# Substitutions in a minibinder against a Symbiodinium C3H1-type domain-containing protein

The target was a C3H1-type domain-containing protein from Symbiodinium, possibly a single domain of it.

Target sequence: MLGPGTSLASNPGSLGHPEVCRRPCIYFSVSSCTNGDQCGYCHMQHAQRPAHLDKRQRELMQTLNTGELMAVLLRHLRLKAEEKGFLPLAMDVLAILERHAEAPTARVPMKVQSKLDALLSKMTFAALIGMALRRKDVDPGFVQEMNQALSGLRSLWALES

Starting binder: VILDEEDLRILEYLYEYMKNGRPYFPPGGEYISPQELQDQFLDLDEEVQEFFLSMIRELRRRQ

Predicted complex (target, then binder):
């Protein structure tokens, strides 16, 4: 639908929908969000449910050390930003991951890597970043820096949309 | 749908919050903010999420 303002974010959590917005607001989805236009979760419709890792798959991802995870995520994030046409806006985000990435070890089985790649390729840019931000032992400095870079990306997204 | 112990806890807290409009903080329990509860729910398997949200929508439709 192309009504006036219908595709524009009305709250902070929706900026950058669908690829870089925050996680969906479940309270809004059942008409019970009390934060209105200040809500930090996405209020825009996700008609195609984005790929989501289940508990087993998240446990598998936790077997990677932080540097390995960052390297895997960096590859997928760059491809996603290229595919969706916002690579220039994502450079600060990608640079943070580059500084934290380590060369992968050669011990991950090919079957496991192919399965992970298939799943990750279907996730949104923001969901991929979210996996890094929500790691159990994540460095608070990385979280602060990445949240700042994402805020910038979302602001630029709104101007270029 | 198969629900483990942690799934049931998250769903109970979320159901009570949605029903009462206030964070659920039972005696002997933990306080979980609505935002943190939402993040925990979103980490559940998609089948569990869909089951719960469908149930909530159905309950509200009948009211």

All structures and binding effects here were computed, not measured, and may be mistaken.

## 1. L37A+Q38M+E50R

The binder candidate L37A+Q38M+E50R scored far below the starting design, the initial reference, and had no reliable pose. In binder helix 2, L37 had only grazed target Y27, but Q38 had hydrogen-bonded to the target's I26 backbone and packed against C25, I26, Y27 and Y41. Methionine cannot replace that amide, and E50R reversed a charge paired with target R49, so either loss could have mattered.

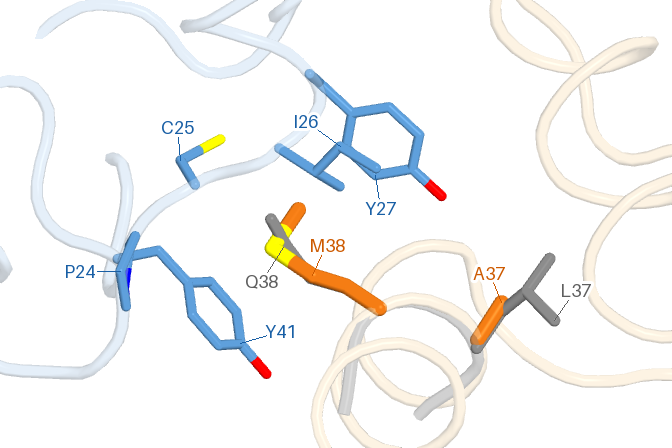
Q38M and L37A near target I26, Y27 and Y41, with old side chains gray, new ones orange and target residues blue. Only one of the repeated predictions is pictured each time, with dashes for its possible hydrogen bonds; only those that persist from model to model count as bonds in the text.

## 2. Q38I+E50Q+R57Y

Q38I+E50Q+R57Y was a far poorer predicted binder, with no dependable placement. Isoleucine removed the amide at binder position 38, and glutamine neutralized the partner of target R49. In helix 3, binder R57 had hydrogen-bonded to the target's S29 backbone and rested on V30, a reach tyrosine might not reproduce.

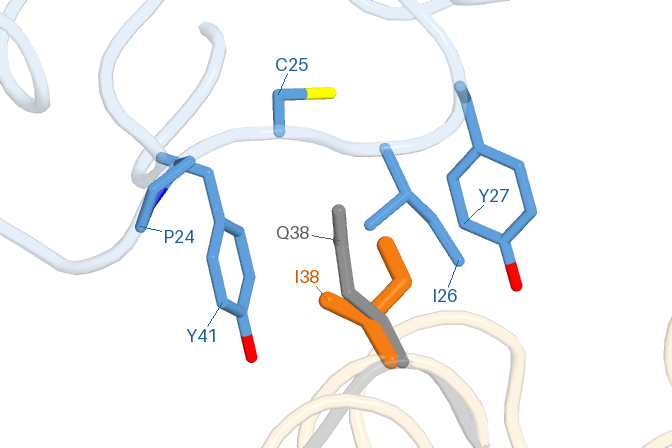
Q38I overlaid on the earlier pose, beside target I26, Y27 and Y41.

## 3. Q38V+L44Y

Q38V+L44Y ranked far lower and could not be docked with confidence. The binder's loop residue L44 had bonded to target H52 through its backbone, which tyrosine could in principle still do. That made the short, nonpolar valine at 38 the likelier culprit.

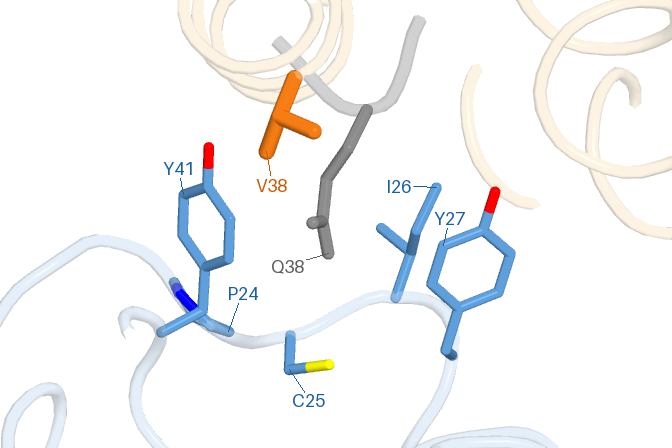
Q38V with target C25, I26, Y27 and Y41.

## 4. L14H+L42I

L14H+L42I underperformed badly in silico, leaving the pose uncertain. Binder L14, in helix 1, had covered target I26 and Y27, while L42, in helix 2, had lain against target R23 and I26. Polar histidine and β-branched isoleucine may each have fitted this greasy patch less well than leucine.

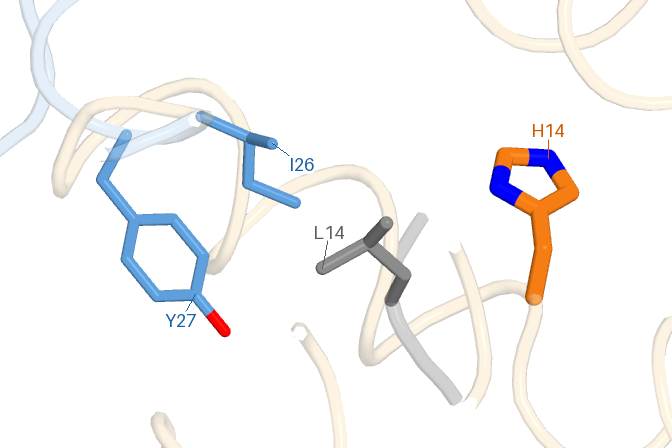
L14H overlaid on the earlier pose, near target I26 and Y27.

## 5. D7P+F41Y+R57F

D7P+F41Y+R57F was computed to be strongly unfavorable. The binder shifted, and both its D4 and D7 salt bridges to target K55 disappeared; proline may also have disturbed helix 1. The new tyrosine still touched target I26, but F57 merely brushed target Q48 in place of arginine's contacts with S29 and V30.

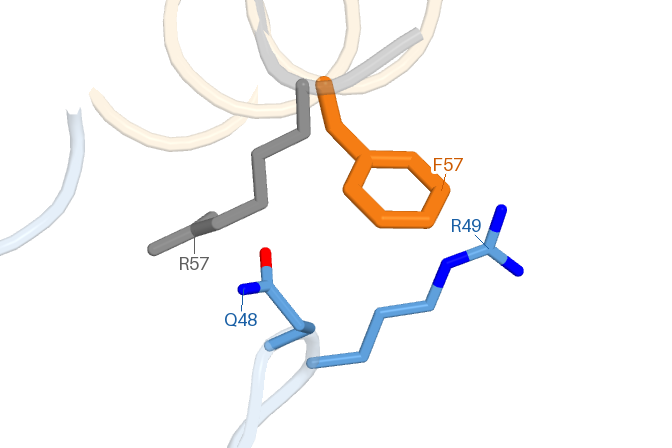
R57F near target Q48 and R49, with the old binder overlaid on the new pose.

## 6. Q35D+E47D

Q35D+E47D outperformed the reference in silico and replaced it. Binder D35, in helix 2, kept glutamine's backbone hydrogen bond and packing with target Y41, and neither acid at binder position 47 made a steady target contact. The contacts therefore did not explain the gain.

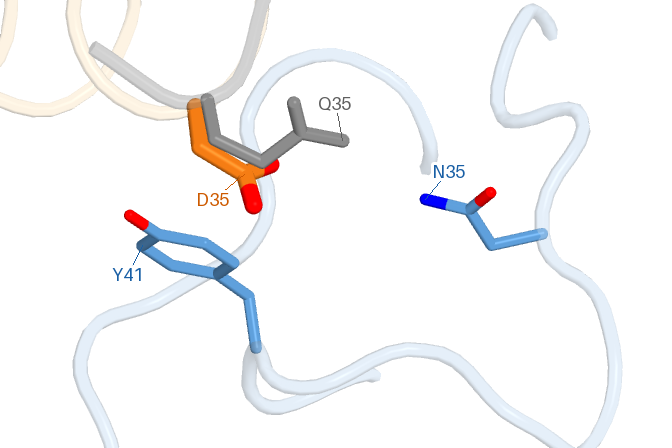
Q35D beside target N35 and Y41.

## 7. M18V+Q38N

M18V+Q38N ranked lower than the new reference. Valine in binder helix 1 still reached target V30 but lost methionine's contact with Y27. Binder N38 kept the hydrogen bond to the target's I26 backbone and added one to that of P24. Retaining an amide may explain why the pose survived here.

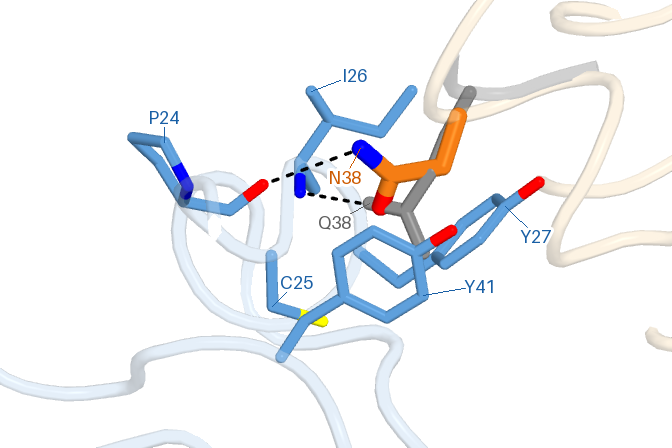
Q38N with target P24, I26, Y27 and Y41.

## 8. Y17K+Q49L

Y17K+Q49L scored far below the reference, and no trustworthy pose emerged. Binder Y17 had packed against target Y27, whereas binder Q49 had scarcely reached target H52. Exchanging a helix 1 aromatic ring for a flexible cation seemed the more damaging change.

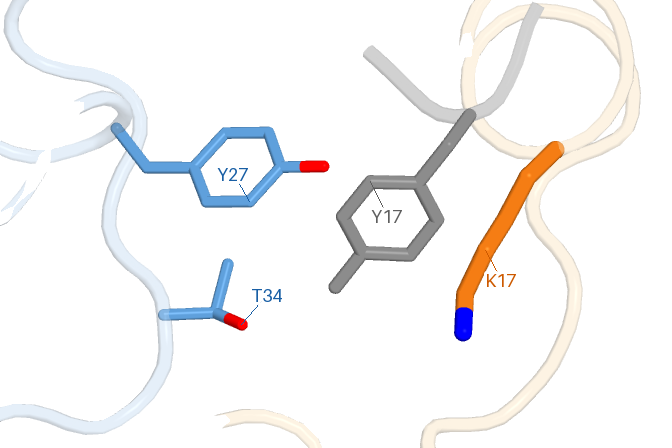
Y17K near target Y27 and T34.

## 9. M18A+D43E

M18A+D43E was a much poorer predicted binder, without a settled pose. Alanine removed most of the side chain that had spanned target Y27 and V30. Binder D43 had paired with target R23 and bonded to R58 through its backbone; glutamate kept the charge but may have placed it poorly.

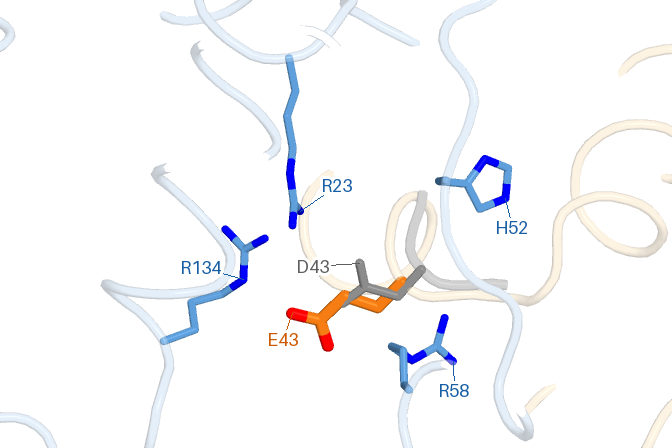
D43E among target R23, H52, R58 and R134.

## 10. D35Q+D39W+L44W

D35Q+D39W+L44W was computed to be highly unfavorable, and its placement was unreliable. Glutamine at binder position 35 had supported a pose in the starting design, so suspicion fell on the tryptophans. One added bulk to the loop by target H52; the other replaced binder D39, which had linked target R23 and Y41 through a salt bridge and a hydrogen bond.

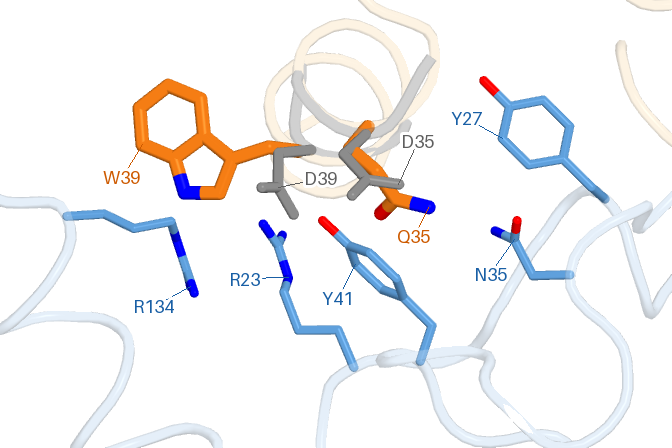
D35Q and D39W overlaid on the earlier pose, near target R23, N35 and Y41.

## 11. L42Q+D43W+R60W

L42Q+D43W+R60W underperformed in silico, with a shifted pose. Binder Q42 gave up target I26 for contacts with P24 and Y41, and W43 lay against target R134 with no charge to pair with R23. Binder W60 packed on target V30 instead of bonding to its backbone. These new contacts apparently did not repay the losses, which included the salt bridges to target K55.

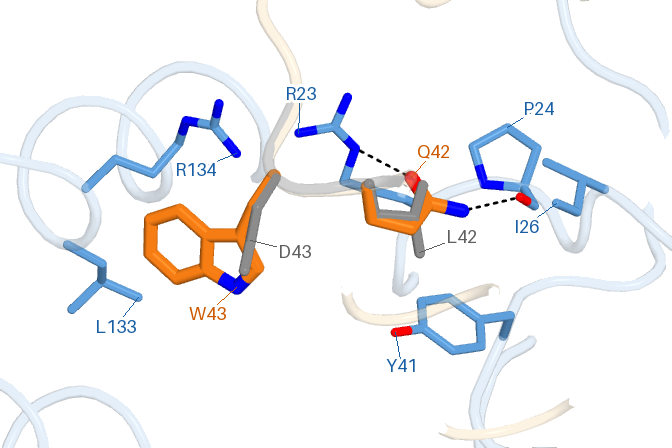
L42Q and D43W near target R23, P24, Y41 and R134, with the old binder overlaid on the new pose.

## 12. D4S+E46Y+R60Q

D4S+E46Y+R60Q was a better predicted binder and became the reference. In binder helix 3, Y46 traded a salt bridge with target R49 for packing along the Q48, R49, P50 and H52 loop and a hydrogen bond to the Q48 backbone. Binder D47 picked up target R49, and Q60 kept the bond to the target's V30 backbone. Binder S4 and D7 no longer held target K55. The broader loop coverage plausibly drove the gain, though Y46 was not tested alone.

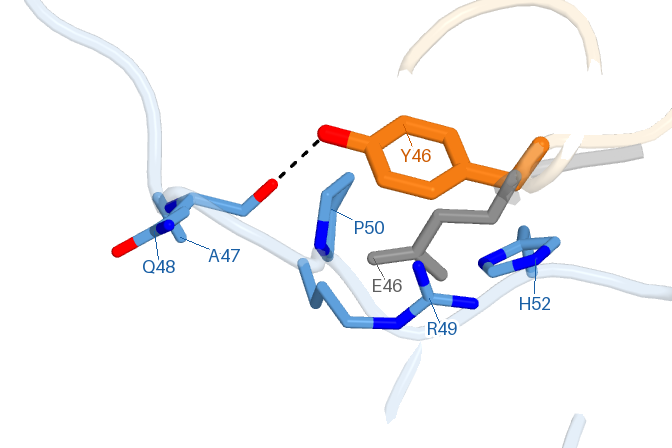
E46Y with target A47, Q48, R49, P50 and H52.

## 13. M18V+Q49R

M18V+Q49R scored below this reference. Binder V18 again touched only target V30, where methionine had also reached I26 and Y27. The new arginine made no steady target contact, yet binder D47 and E50 lost their salt bridges to target R49, perhaps because the added positive charge competed for them.

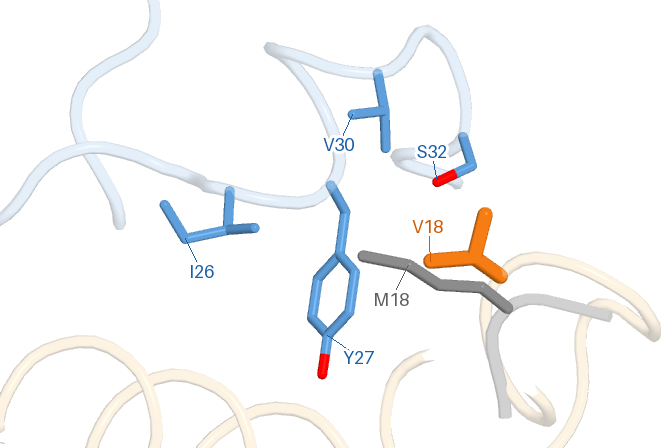
M18V near target I26, Y27, V30 and S32.

## 14. F41V+Q60K

F41V+Q60K ranked about level with the reference, which was retained. Binder V41 still packed against target I26, and K60 hydrogen-bonded to target S32 instead of the V30 backbone. Binder L14 lost target I26 and Y27 while L42 gained target Y41, so the rearrangements may have cancelled out.

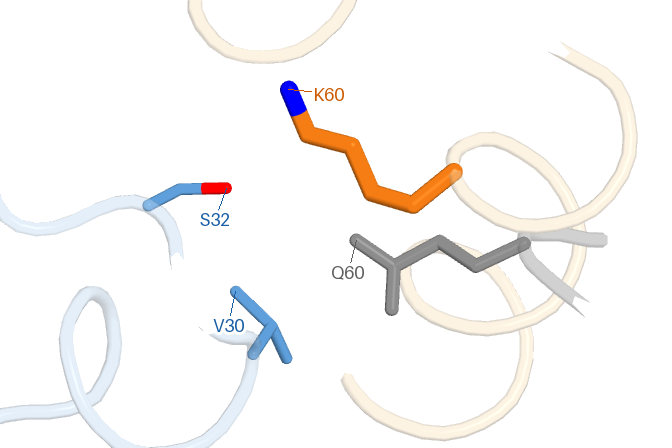
Q60K beside target V30 and S32.

## 15. F41M+D45T

F41M+D45T ranked far lower. Binder M41 kept contact with target I26, although L14 and M18 lost theirs. In the binder loop, D45 had bonded to the target's K55 backbone and paired with R58; threonine did neither, and binder D43 also lost target R134. Since position 41 had tolerated valine, the missing carboxylate was the stronger suspect.

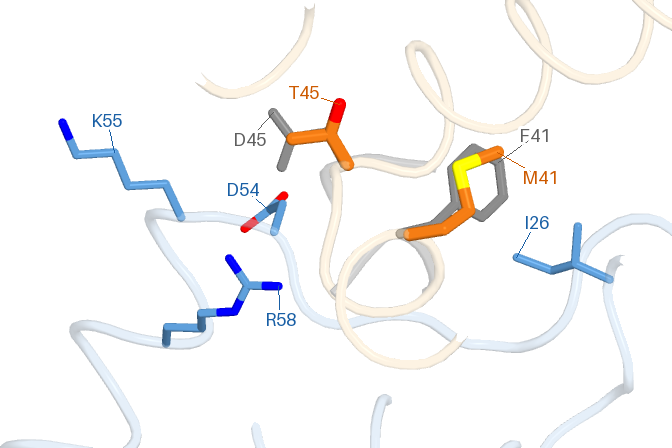
D45T and F41M with target I26, D54, K55 and R58.

## 16. F41L+L42Y

F41L+L42Y underperformed severely in silico and gave no credible pose. Both binder residues had packed against target I26, with L42 also meeting R23. Tyrosine may have crowded that site; every candidate replacing L42 had fared worse, though always alongside other substitutions.

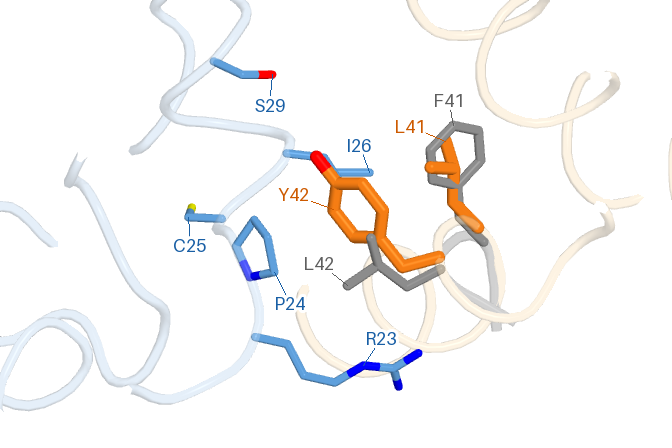
L42Y and F41L overlaid on the earlier pose, near target R23, I26 and S29.

## 17. Q38N+F52L+Q60K

Q38N+F52L+Q60K was computed to be unfavorable. Binder N38 again bonded to the target's P24 and I26 backbones, and binder position 52 had no steady target contact before or after. Binder K60 only grazed target V30 and S31, and I56 came off V30, suggesting a looser hold at the end of helix 3.

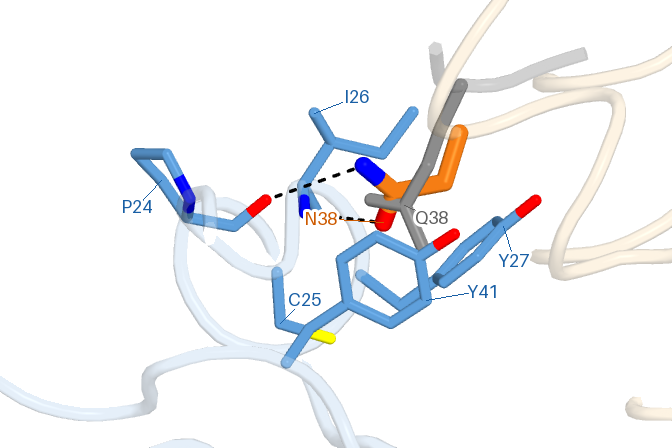
Q38N beside target P24, C25, I26, Y27 and Y41.

## 18. Y17W+Q38T+F41V

Y17W+Q38T+F41V scored far below the reference, with no convincing pose. F41V had been tolerated before, pointing to the other substitutions. Tryptophan enlarged the binder ring against target Y27, and threonine may have been too short to replace the Q38 amide's bond to the target's I26 backbone.

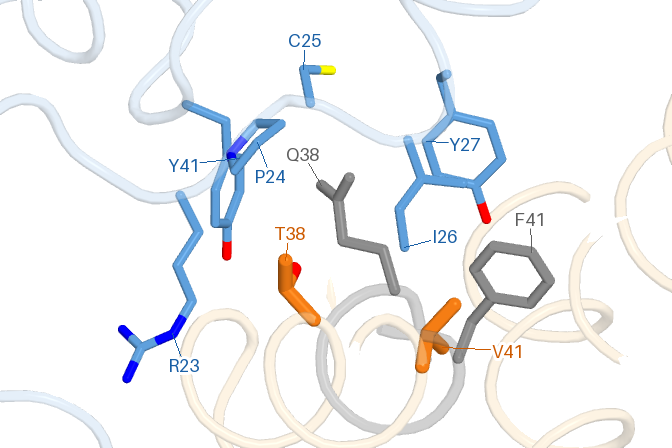
Q38T and F41V near target R23, I26, Y27 and Y41.

## 19. D39T+R57K

D39T+R57K was a poorer predicted binder. Binder T39 still hydrogen-bonded to target Y41 but lost aspartate's packing there and its salt bridge to R23. Binder K57 did not keep arginine's bond to the target's S29 backbone, suggesting that charge alone was insufficient.

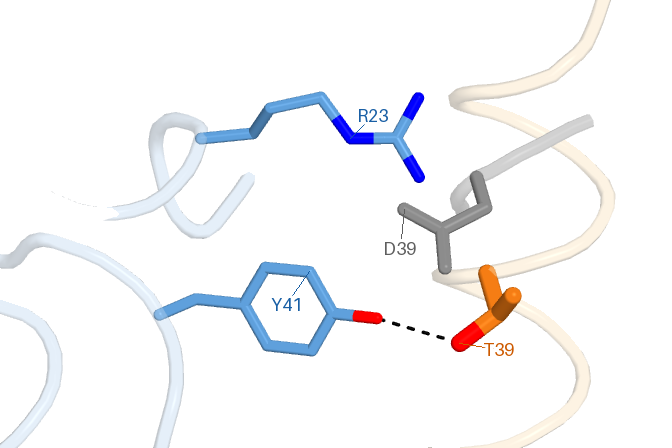
D39T with target R23 and Y41.

## The final design and what the target wants

Candidate 12 was the best overall. Carrying D4S+Q35D+E46Y+E47D+R60Q, it ranked far higher than the start and had a confidently predicted interface.

Final binder: VILSEEDLRILEYLYEYMKNGRPYFPPGGEYISPDELQDQFLDLDYDVQEFFLSMIRELQRRQ

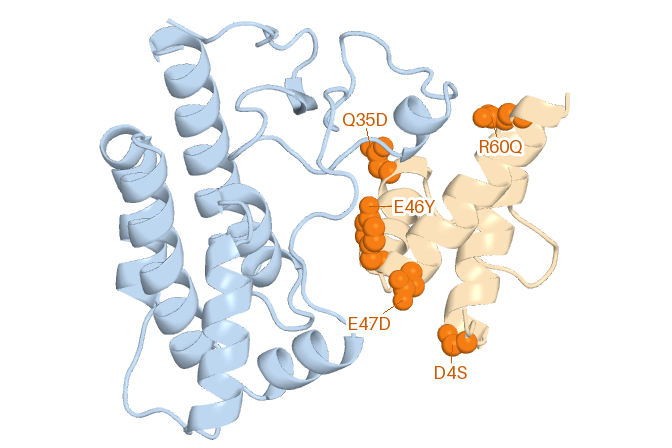
The final complex, with the target pale blue, the binder pale orange and side chains differing from the start as orange spheres.

Substitutions always came in groups, so individual preferences remained inferences. The predictions favored covering target I26, Y27 and V30 with hydrophobic and aromatic binder residues: L14, Y17, M18, P34, F41, L42 and I56. Within this patch, binder position 38 wanted an amide for the target's I26 backbone, preferably glutamine.

Around it, the predictions favored binder aspartates: D35 against target Y41, D39 and D43 at R23, D43 also at R134, and D45 at R58. In binder helix 3, they favored Y46 along the target's Q48 to H52 loop, acids at 47 and 50 for target R49, and R57 and Q60 as donors to the target's S29 and V30 backbones.

Binder positions 4, 41 and 60 allowed some variation. The changes to avoid, by these predictions, were removing the amide at 38, shortening M18, replacing Y17, L42 or R57, and losing the acids facing the target's arginines.